How can a small protein cover a largely helical surface where oily side chains lie among polar and charged ones? That is the problem posed by this site on a 4-vinyl reductase 4VR domain-containing protein from unclassified Deltaproteobacteria. The 67-residue minibinder meets it with two helices. All structures and binding effects here are computed predictions, not experimental measurements.

Target: MKPRTELDVSSEDHQKAFTETSFLLEILTKTIGNVVGRSAPSLGVNAGRQMAKRMPIYLKDPELPEVLAAIANQMKAGFEIEYVCDETGAELSINRCTIREVCQNRGLALGEQTCTMFHYYLAGIAAELHGCATRPGDAAVGEECKFRLTSGRRLR

Starting binder: MERRDDDEEIRRLRESRLSILEFLDPILADAIRNHGGDGGPELRRFQRFLERELELFNALGPRFRDR

A model of the two together, with the target as the first chain:
Amino acid sequence: MKPRTELDVSSEDHQKAFTETSFLLEILTKTIGNVVGRSAPSLGVNAGRQMAKRMPIYLKDPELPEVLAAIANQMKAGFEIEYVCDETGAELSINRCTIREVCQNRGLALGEQTCTMFHYYLAGIAAELHGCATRPGDAAVGEECKFRLTSGRRLR
Amino acid sequence: MERRDDDEEIRRLRESRLSILEFLDPILADAIRNHGGDGGPELRRFQRFLERELELFNALGPRFRDR
């Protein structure tokens, strides 16, 4: 018997699956935040650092713009990330964000726990690739999300 | 062409889903490690659901007209 590995699945069915996954994004991040409390930002950062170790990104002593360019390219399927770097970090603008889209479609408040955890996740990725402590600032939410990543002292 | 447009849309949806799952997986794993005792049953239920989502993601093919 040959397994049916390719279902007759429409574009509408994939959209439905995306919607279900997106709903779980909100529920799981809120549930995790409730279980771990004040440790939720640390979880985001830790997850980001672990994810960066698995990404096919190999940089040697990179500057922050090179780090952010690699992140933006790696994540372009779900996110449109723009950035302007300066001597203390970068201003990020996420013009298309799968997470913001989910929140809007579900009538959920933007910039709350789910988005905050994701911004710490991005900071964790940047910290691991850049080699410097990195912290996100508060986000300005609207048609696009804007927030600052502040680079700290070198970790290694 | 129309078939190519459908394939591209499906690819984008799958990639967006993968981005979400990649975000959730390491966060949930770390939370379970740190809180797998008293808070663990609820988190483990979500872990099993996430694992099934990834299994279904890997099993579903976007190609229903050949590649």
């Amino acid at each position: 018997m040959k397994p049916r590995t390719e279902l007759d699945v429409s574009s509408e069915d994939h959209q439905k699956a995306f919607t279900e996954t997106s709903f779980l994004l909100e529920i799981l991040t809120k549930t995790i935040g409730n279980v771990v409390g004040r440790s939720a930002p640390s979880l985001g950062v830790n997850a980001g650092r672990q994810m960066a170790k698995r990404m096919p990104i190999y940089l040697k002593d990179p500057e922050l713009p090179e780090v952010l360019a690699a992140i933006a390219n790696q994540m372009k399927a779900g996110f449109e990330i723009e950035y302007v770097c300066d001597e203390t970090g970068a201003e990020l603008s996420i013009n298309r964000c799968t997470i913001r889209e989910v929140c809007q479609n579900r009538g959920l408040a933007l910039g709350e726990q789910t988005c905050t955890m994701f911004h710490y996740y991005l900071a964790g990725i940047a910290a691991e690739l850049h080699g410097c402590a990195t912290r996100p600032g508060d986000a300005a939410v609207g048609e696009e999300c804007k927030f600052r990543l502040t680079s700290g002292r070198r970790l290694r | 062409m129309e078939r190519r447009d459908d394939d591209e849309e499906i690819r984008r949806l799958r990639e967006s889903r993968l981005s979400i799952l990649e975000f959730l997986d390491p966060i949930l794993a770390d939370a379970i490690r740190n809180h797998g005792g008293d808070g663990g049953p609820e988190l483990r239920r979500f872990q099993r659901f996430l694992e099934r989502e990834l299994e279904l993601f890997n099993a579903l093919g976007p190609r229903f007209r050949d590649r």

Every substitution is made in the binder. Each trial is compared with the parent, the best design so far, and its substitutions are dropped unless stated otherwise.

Q: Trial 1 puts glutamine in place of Leu13, aspartate in place of Ser16, lysine in place of Ile20 and tyrosine in place of Leu43. The first three originals touch target Phe18, the last target Val35. Is a better binder predicted?

A: No, a far worse one, with no reliable placement on the target. Crowding polar groups around an aromatic ring may be costly, though no single substitution can be blamed.

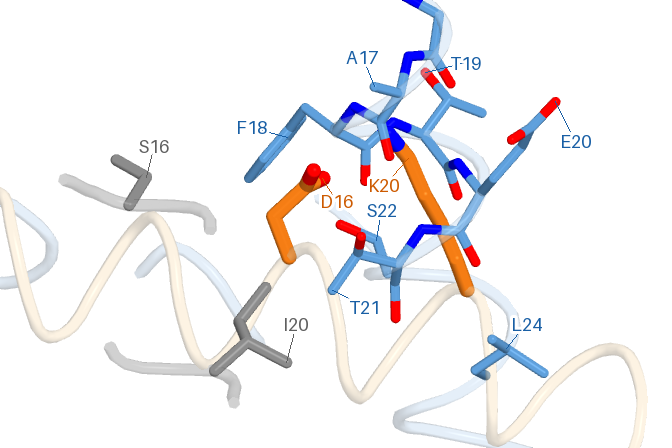
Lys20 and Asp16 overlaid on the parent's pose near target Phe18 and Thr21, with old side chains gray, new ones orange and target residues blue. Dashes in these pictures mark polar contacts in a single prediction; the description keeps to bonds found in a majority of the models.

Q: Trial 2 has alanine in place of Phe23, which rests against target Leu25, Met117, Phe118 and Tyr121, and glutamate in place of His35, which meets target Val35 and Val36. Is the target predicted to be held more firmly?

A: No, far less firmly, and the binding arrangement is uncertain. Removing the ring probably leaves a hydrophobic pocket empty, while the added charge may suit valines poorly.

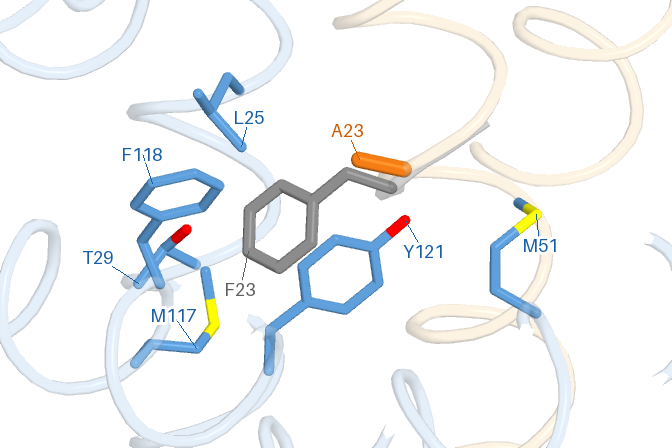
Alanine in place of Phe23, with target Leu25, Phe118 and Tyr121.

Q: Trial 3 substitutes arginine for Ile10, histidine for Phe23, valine for Ile27 and tyrosine for Arg67. Ile10 touches target Ser11 and His14, Phe23 fills its pocket, Ile27 meets target Ile32, Ala47 and Met117, and Arg67 has no steady partner. Does predicted affinity fall?

A: Yes, sharply, and no dependable pose emerges. Smaller, more polar histidine and shorter valine may cover the oily surface less well.

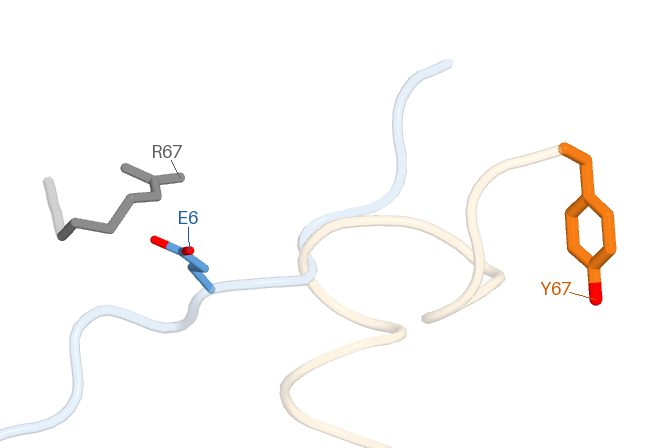
Tyrosine in place of Arg67, overlaid on the parent's pose near target Glu6.

Q: Trial 4 substitutes glutamate for Arg17, leucine for Ile20, lysine for Glu22 and methionine for Leu28. These first-helix residues touch, respectively, target Ala17, Leu25, Met51 and Ile32, among others. Is modelled binding better or worse?

A: Worse. Without a trustworthy pose, the effects of reversed charges and altered shapes remain unexplained.

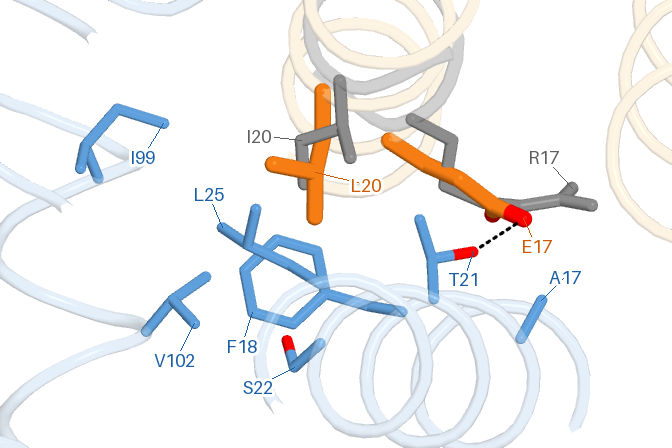
Leu20 and Glu17 substituted into the binder, with target Ala17, Phe18 and Leu25.

Q: Trial 5 puts glutamine in place of Pro26 and phenylalanine in place of Ile27, both neighbors of target Ala47. Might poorer binding be expected?

A: Yes, poorer binding is expected, and the binder's position is unclear. The ring may be too bulky, or losing proline may reshape the helix.

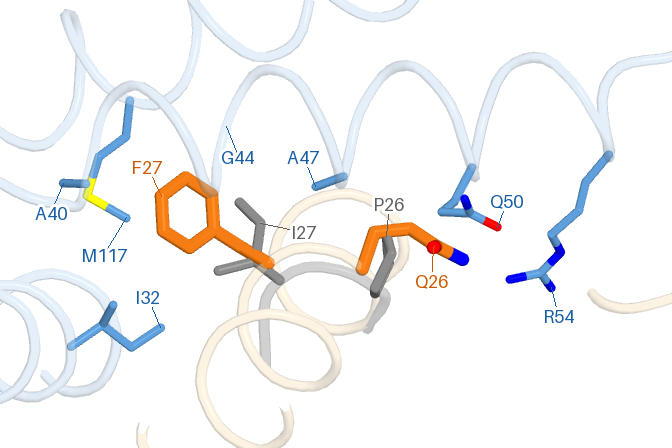
The Phe27 and Gln26 substitutions, with target Ile32, Ala47 and Met117.

Q: Trial 6 puts lysine in place of Ser16, a first-helix residue against target Phe18. Would this give a better predicted binder?

A: Yes, a far better one, which becomes the parent. Lys16 still touches target Phe18, reaches target Thr98 and forms a salt bridge with target Glu101. Binder Leu50 also meets target Leu24. Lysine's hydrocarbon stem probably supplies packing while carrying its positive tip to the carboxylate.

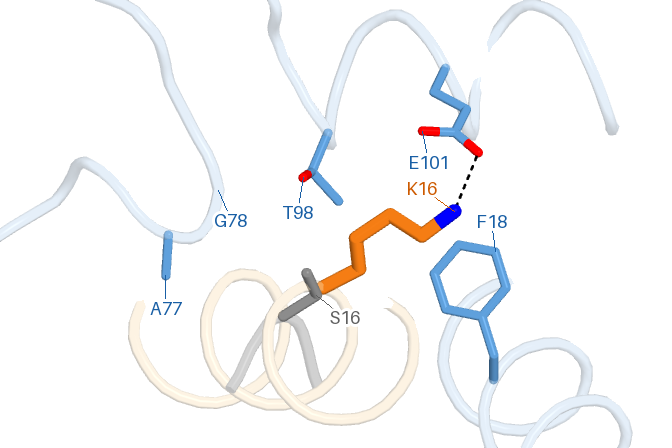
Lysine in place of Ser16, with target Phe18, Thr98 and Glu101.

Q: Trial 7 puts glutamate in place of Asp6, which grazes target Ser11. Is the modelled grip firmer?

A: No, about as firm, so the parent stays. Glu6 lies against target Ser11 and hydrogen-bonds to its backbone. At this edge of the interface, the bond may merely replace one to water.

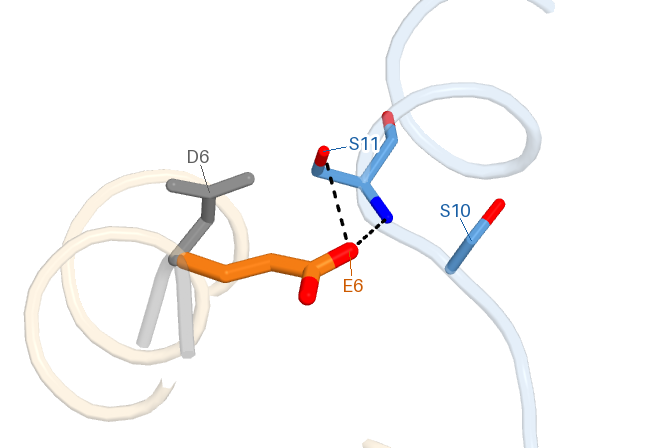
Glutamate in place of Asp6, with target Ser10 and Ser11.

Q: Trial 8 has glutamate in place of Arg17 and leucine in place of Ile27. Arg17 touches target Ala17 and Phe18 and hydrogen-bonds to target Thr21; Ile27 now meets target Leu43, Ala47 and Met117. Is predicted affinity lost?

A: No, predicted affinity rises, and both are carried forward. Glu17 hydrogen-bonds to the backbone of target Phe18, and Leu27 adds target Ile32, although binder Ser19 loses its bond to target Gly78. Leucine may fit better, but neither substitution is tested alone.

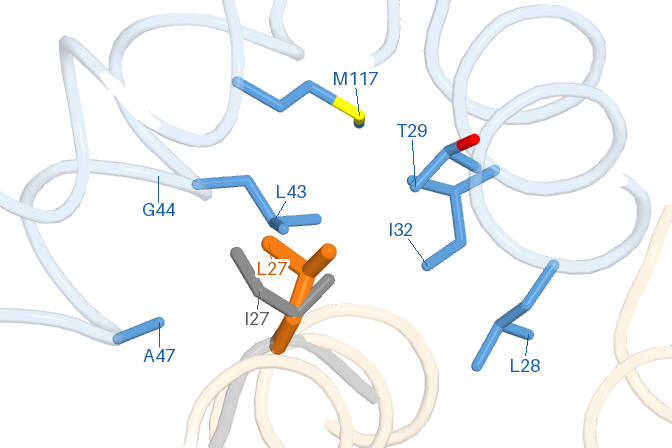
Leucine in place of Ile27, with target Ile32, Leu43, Ala47 and Met117.

Q: Trial 9 substitutes serine for Glu17, valine for Ile20, alanine for Pro26 and methionine for Leu60. Glu17 and Ile20 touch target Phe18, Pro26 meets target Ala47 and Met51, and Leu60 meets target Val9 and His14. Is computed binding better or worse?

A: Worse. Ser17 and Ala26 only brush the target, and Val20 loses target Phe18 and Thr98. Thinner packing probably outweighs Met60's new backbone hydrogen bond with target Val9.

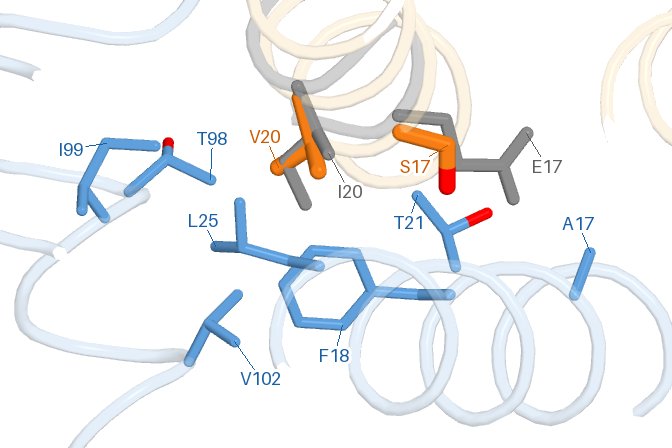
The Val20 and Ser17 substitutions, with target Phe18, Thr21 and Leu25.

Q: Trial 10 puts methionine in place of Leu21, which touches target Thr21, and arginine in place of Leu27, which lies among target Ile32, Leu43, Ala47 and Met117. Should we expect weaker binding?

A: Yes, far weaker binding is expected, with no settled pose. Burying arginine's charge among nonpolar residues is a likely cause.

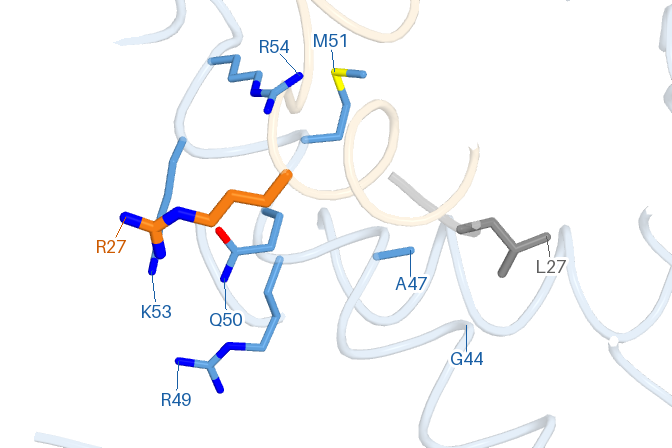
Arginine in place of Leu27, overlaid on the parent's pose near target Ala47, Met51 and Arg54.

Q: Trial 11 puts glycine in place of Lys16, the partner of target Phe18, Thr98 and Glu101. Does this make a better predicted binder?

A: No, a far worse one that cannot be reliably placed. Glycine offers neither side-chain packing nor charge, and its flexibility may also loosen the helix.

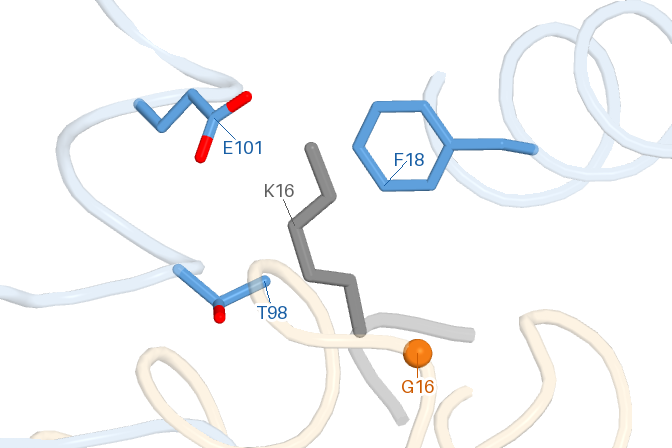
Glycine in place of Lys16, overlaid on the parent's pose near target Phe18, Thr98 and Glu101.

Q: Trial 12 has leucine in place of Asp6, which skims target Ser11, and isoleucine in place of Ala31, which touches target Ile32 and Leu43. Is the target predicted to be bound more firmly?

A: No, much less firmly, in no definite arrangement. Branched isoleucine may overfill alanine's space, though Leu6 could contribute.

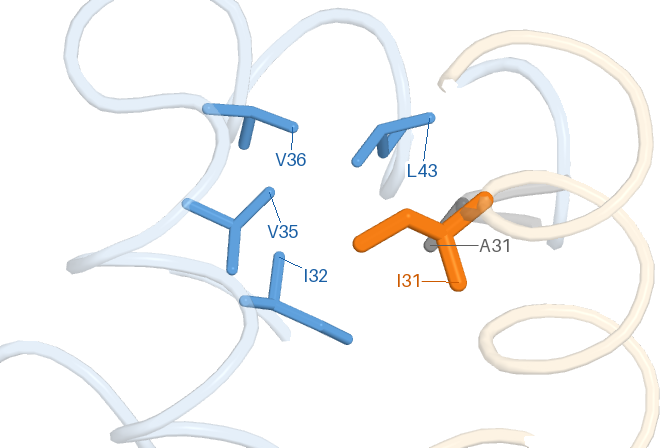
Isoleucine in place of Ala31, with target Ile32, Val36 and Leu43.

Q: Trial 13 puts alanine in place of Pro26, which sits against target Ala47 and Met51. Does the variant lose predicted affinity?

A: Yes, it does. Ala26 keeps target Ala47 but loses Met51, binder Leu27 loses target Ile32 and Ala47, and binder Glu17 shifts its hydrogen bond to target Thr21. Proline often disrupts helices, but here its ring seems to provide packing and position its neighbor.

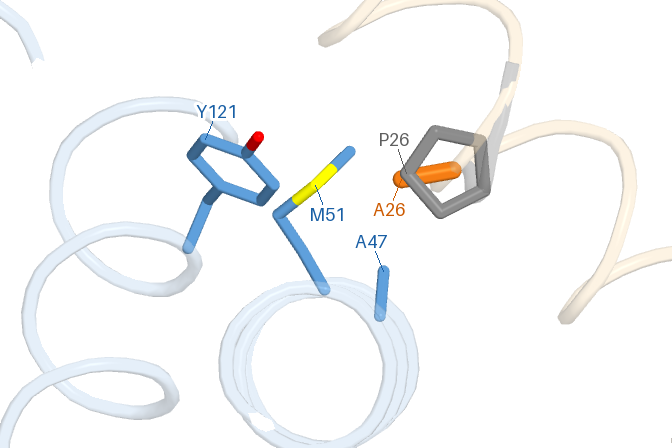
Alanine in place of Pro26, with target Ala47, Met51 and Tyr121.

Q: Trial 14 substitutes threonine for Glu22, glutamate for Asp30, methionine for Leu60 and isoleucine for Arg65. Glu22 contacts target Met51 and Tyr121, Asp30 target Leu43 and Asn46, and Leu60 target Val9 and His14; loop residue Arg65 has no lasting contact. Is predicted binding better or worse?

A: Better, and all four enter the parent. Glu30 hydrogen-bonds to target Asn46 and adds Ala47, while second-helix Met60 adds target Asp13 and Ala17. Thr22 keeps target Met51, and Ile65 grazes target Glu6. Longer reach at binder positions 30 and 60 may help, but the credit cannot be divided.

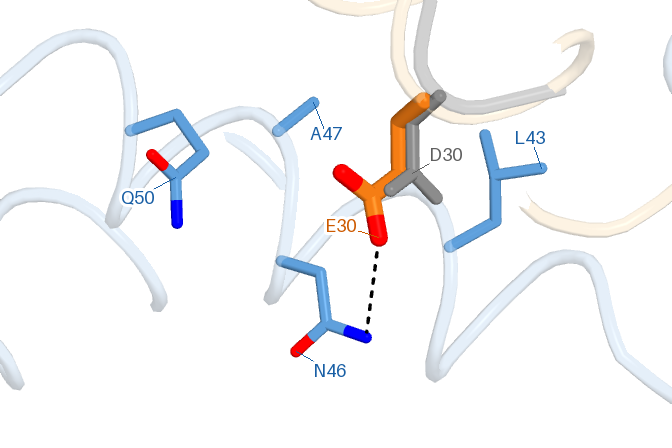
Glutamate in place of Asp30, with target Leu43, Asn46 and Ala47.

Q: Trial 15 substitutes asparagine for both Leu13 and Glu53, isoleucine for Leu27 and histidine for Ile65. Leu13 touches target His14, Gln15 and Phe18, and Leu27 target Ile32, Leu43 and Ala47. Glu53 meets target Leu24 near the like-charged target Glu20, and Ile65 grazes target Glu6. Might poorer binding be expected?

A: Yes, far poorer. Asn13 keeps only target His14, and Ile27 trades target Ile32 for Met117. Lost packing probably exceeds any relief from removing the charge at binder position 53.

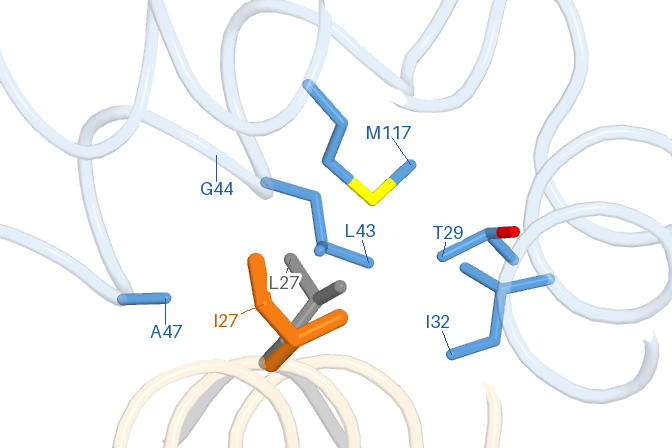
Isoleucine in place of Leu27, with target Ile32, Leu43 and Met117.

Q: Trial 16 substitutes arginine for both Glu15 and Lys16, lysine for Glu17 and tyrosine for Phe64. Glu15 touches target Ala77, Lys16 target Phe18, Thr98 and Glu101, and Glu17 target Ala17 and Phe18; Phe64 has no regular partner. Is a better binder predicted?

A: No, a worse one. Arg16 keeps the salt bridge but loses target Thr98, and Lys17 exchanges target Phe18 for Thr21. Shape may matter alongside charge, though the added positive charges could also hurt.

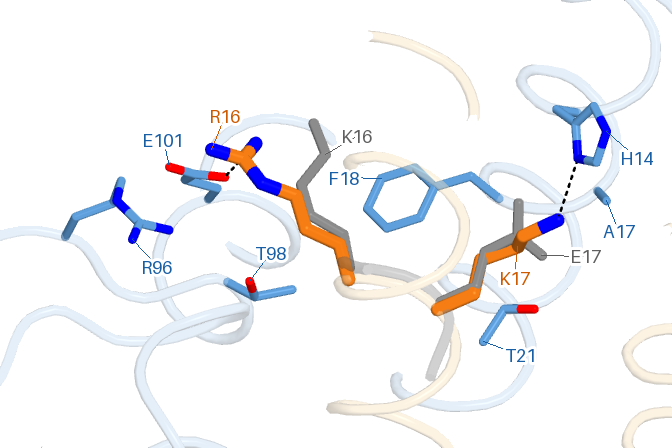
The Arg16 and Lys17 substitutions, with target Phe18, Thr98 and Glu101.

Q: Trial 17 substitutes phenylalanine for Arg12, glutamine for Leu24, proline for Glu42 and glutamine for Ala59. Binder Leu24 lies against target Leu24, Leu25 and Leu28, and Glu42 against target Thr31; the others make little contact. Is the computed hold firmer?

A: No, far looser, with no credible pose. An amide probably suits the leucine patch poorly, and proline may disturb the second helix.

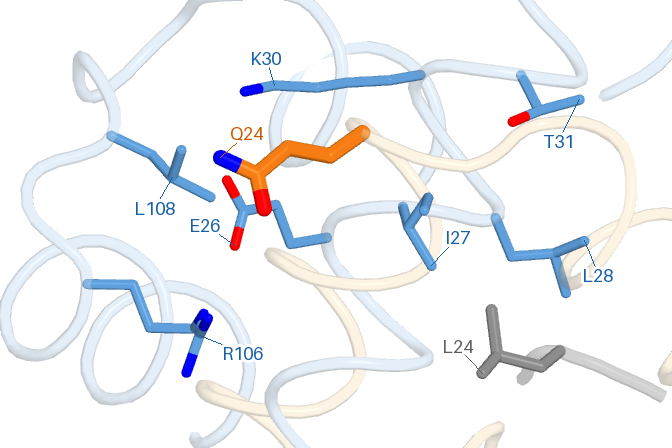
Glutamine in place of Leu24, overlaid on the parent's pose near target Ile27, Leu28 and Thr31.

Q: Trial 18 substitutes asparagine for Ile10, tryptophan for Glu17, leucine for Phe23 and valine for Leu24. The originals touch, respectively, the target's His14, Phe18, pocket around Phe118, and leucine patch. Is predicted affinity lost?

A: Yes, a great deal. Leu23 loses target Met117 and Val24 loses target Leu24, although Trp17 hydrogen-bonds to target His14. That gain apparently cannot offset smaller side chains at the center.

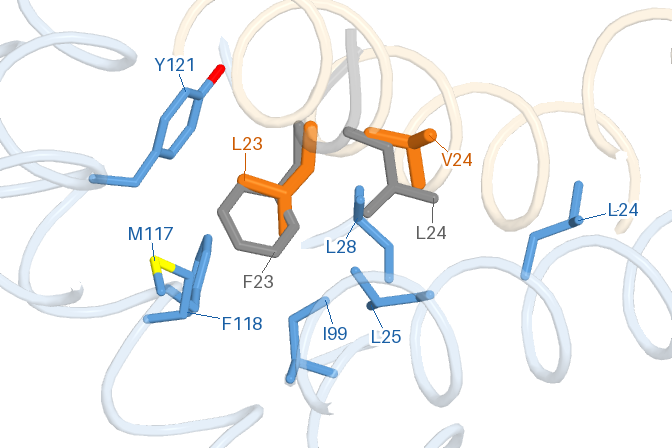
The Leu23 and Val24 substitutions, with target Leu24, Leu25, Met117 and Phe118.

The best design comes from trial 14 and is predicted to bind far better than the start. It carries Lys16, Glu17, Thr22, Leu27, Glu30, Met60 and Ile65.

Final binder: MERRDDDEEIRRLREKELSILTFLDPLLAEAIRNHGGDGGPELRRFQRFLERELELFNAMGPRFIDR

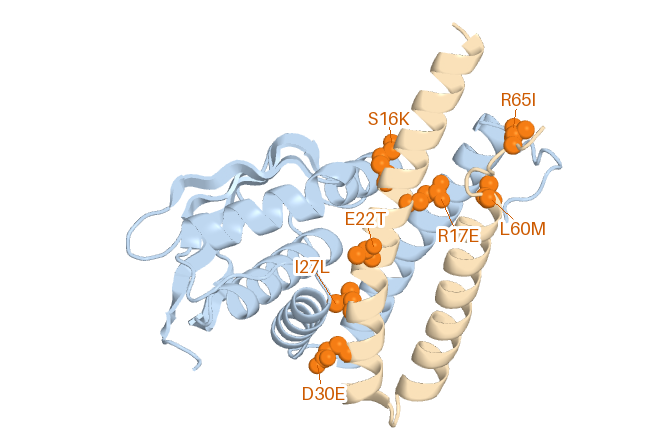
The final complex, with the target pale blue, the binder pale orange and side chains that differ from the start as orange spheres.

The predictions favor a closely fitted hydrophobic face on the binder's first helix: Leu13 and Ile20 around target Phe18, Phe23 in the pocket by target Phe118, Leu24 on the leucine patch, and Leu27 against target Ile32. Those preferences rest on combined substitutions. Single substitutions give firmer support to binder Lys16, which combines packing with a salt bridge to target Glu101, and to Pro26 over alanine. Longer side chains at binder positions 30 and 60 belong to a favored combination, and position 31 probably needs to stay small. The predictions argue against shrinking the central hydrophobic residues, making them polar or charged, or giving up their packing for a hydrogen bond at the edge.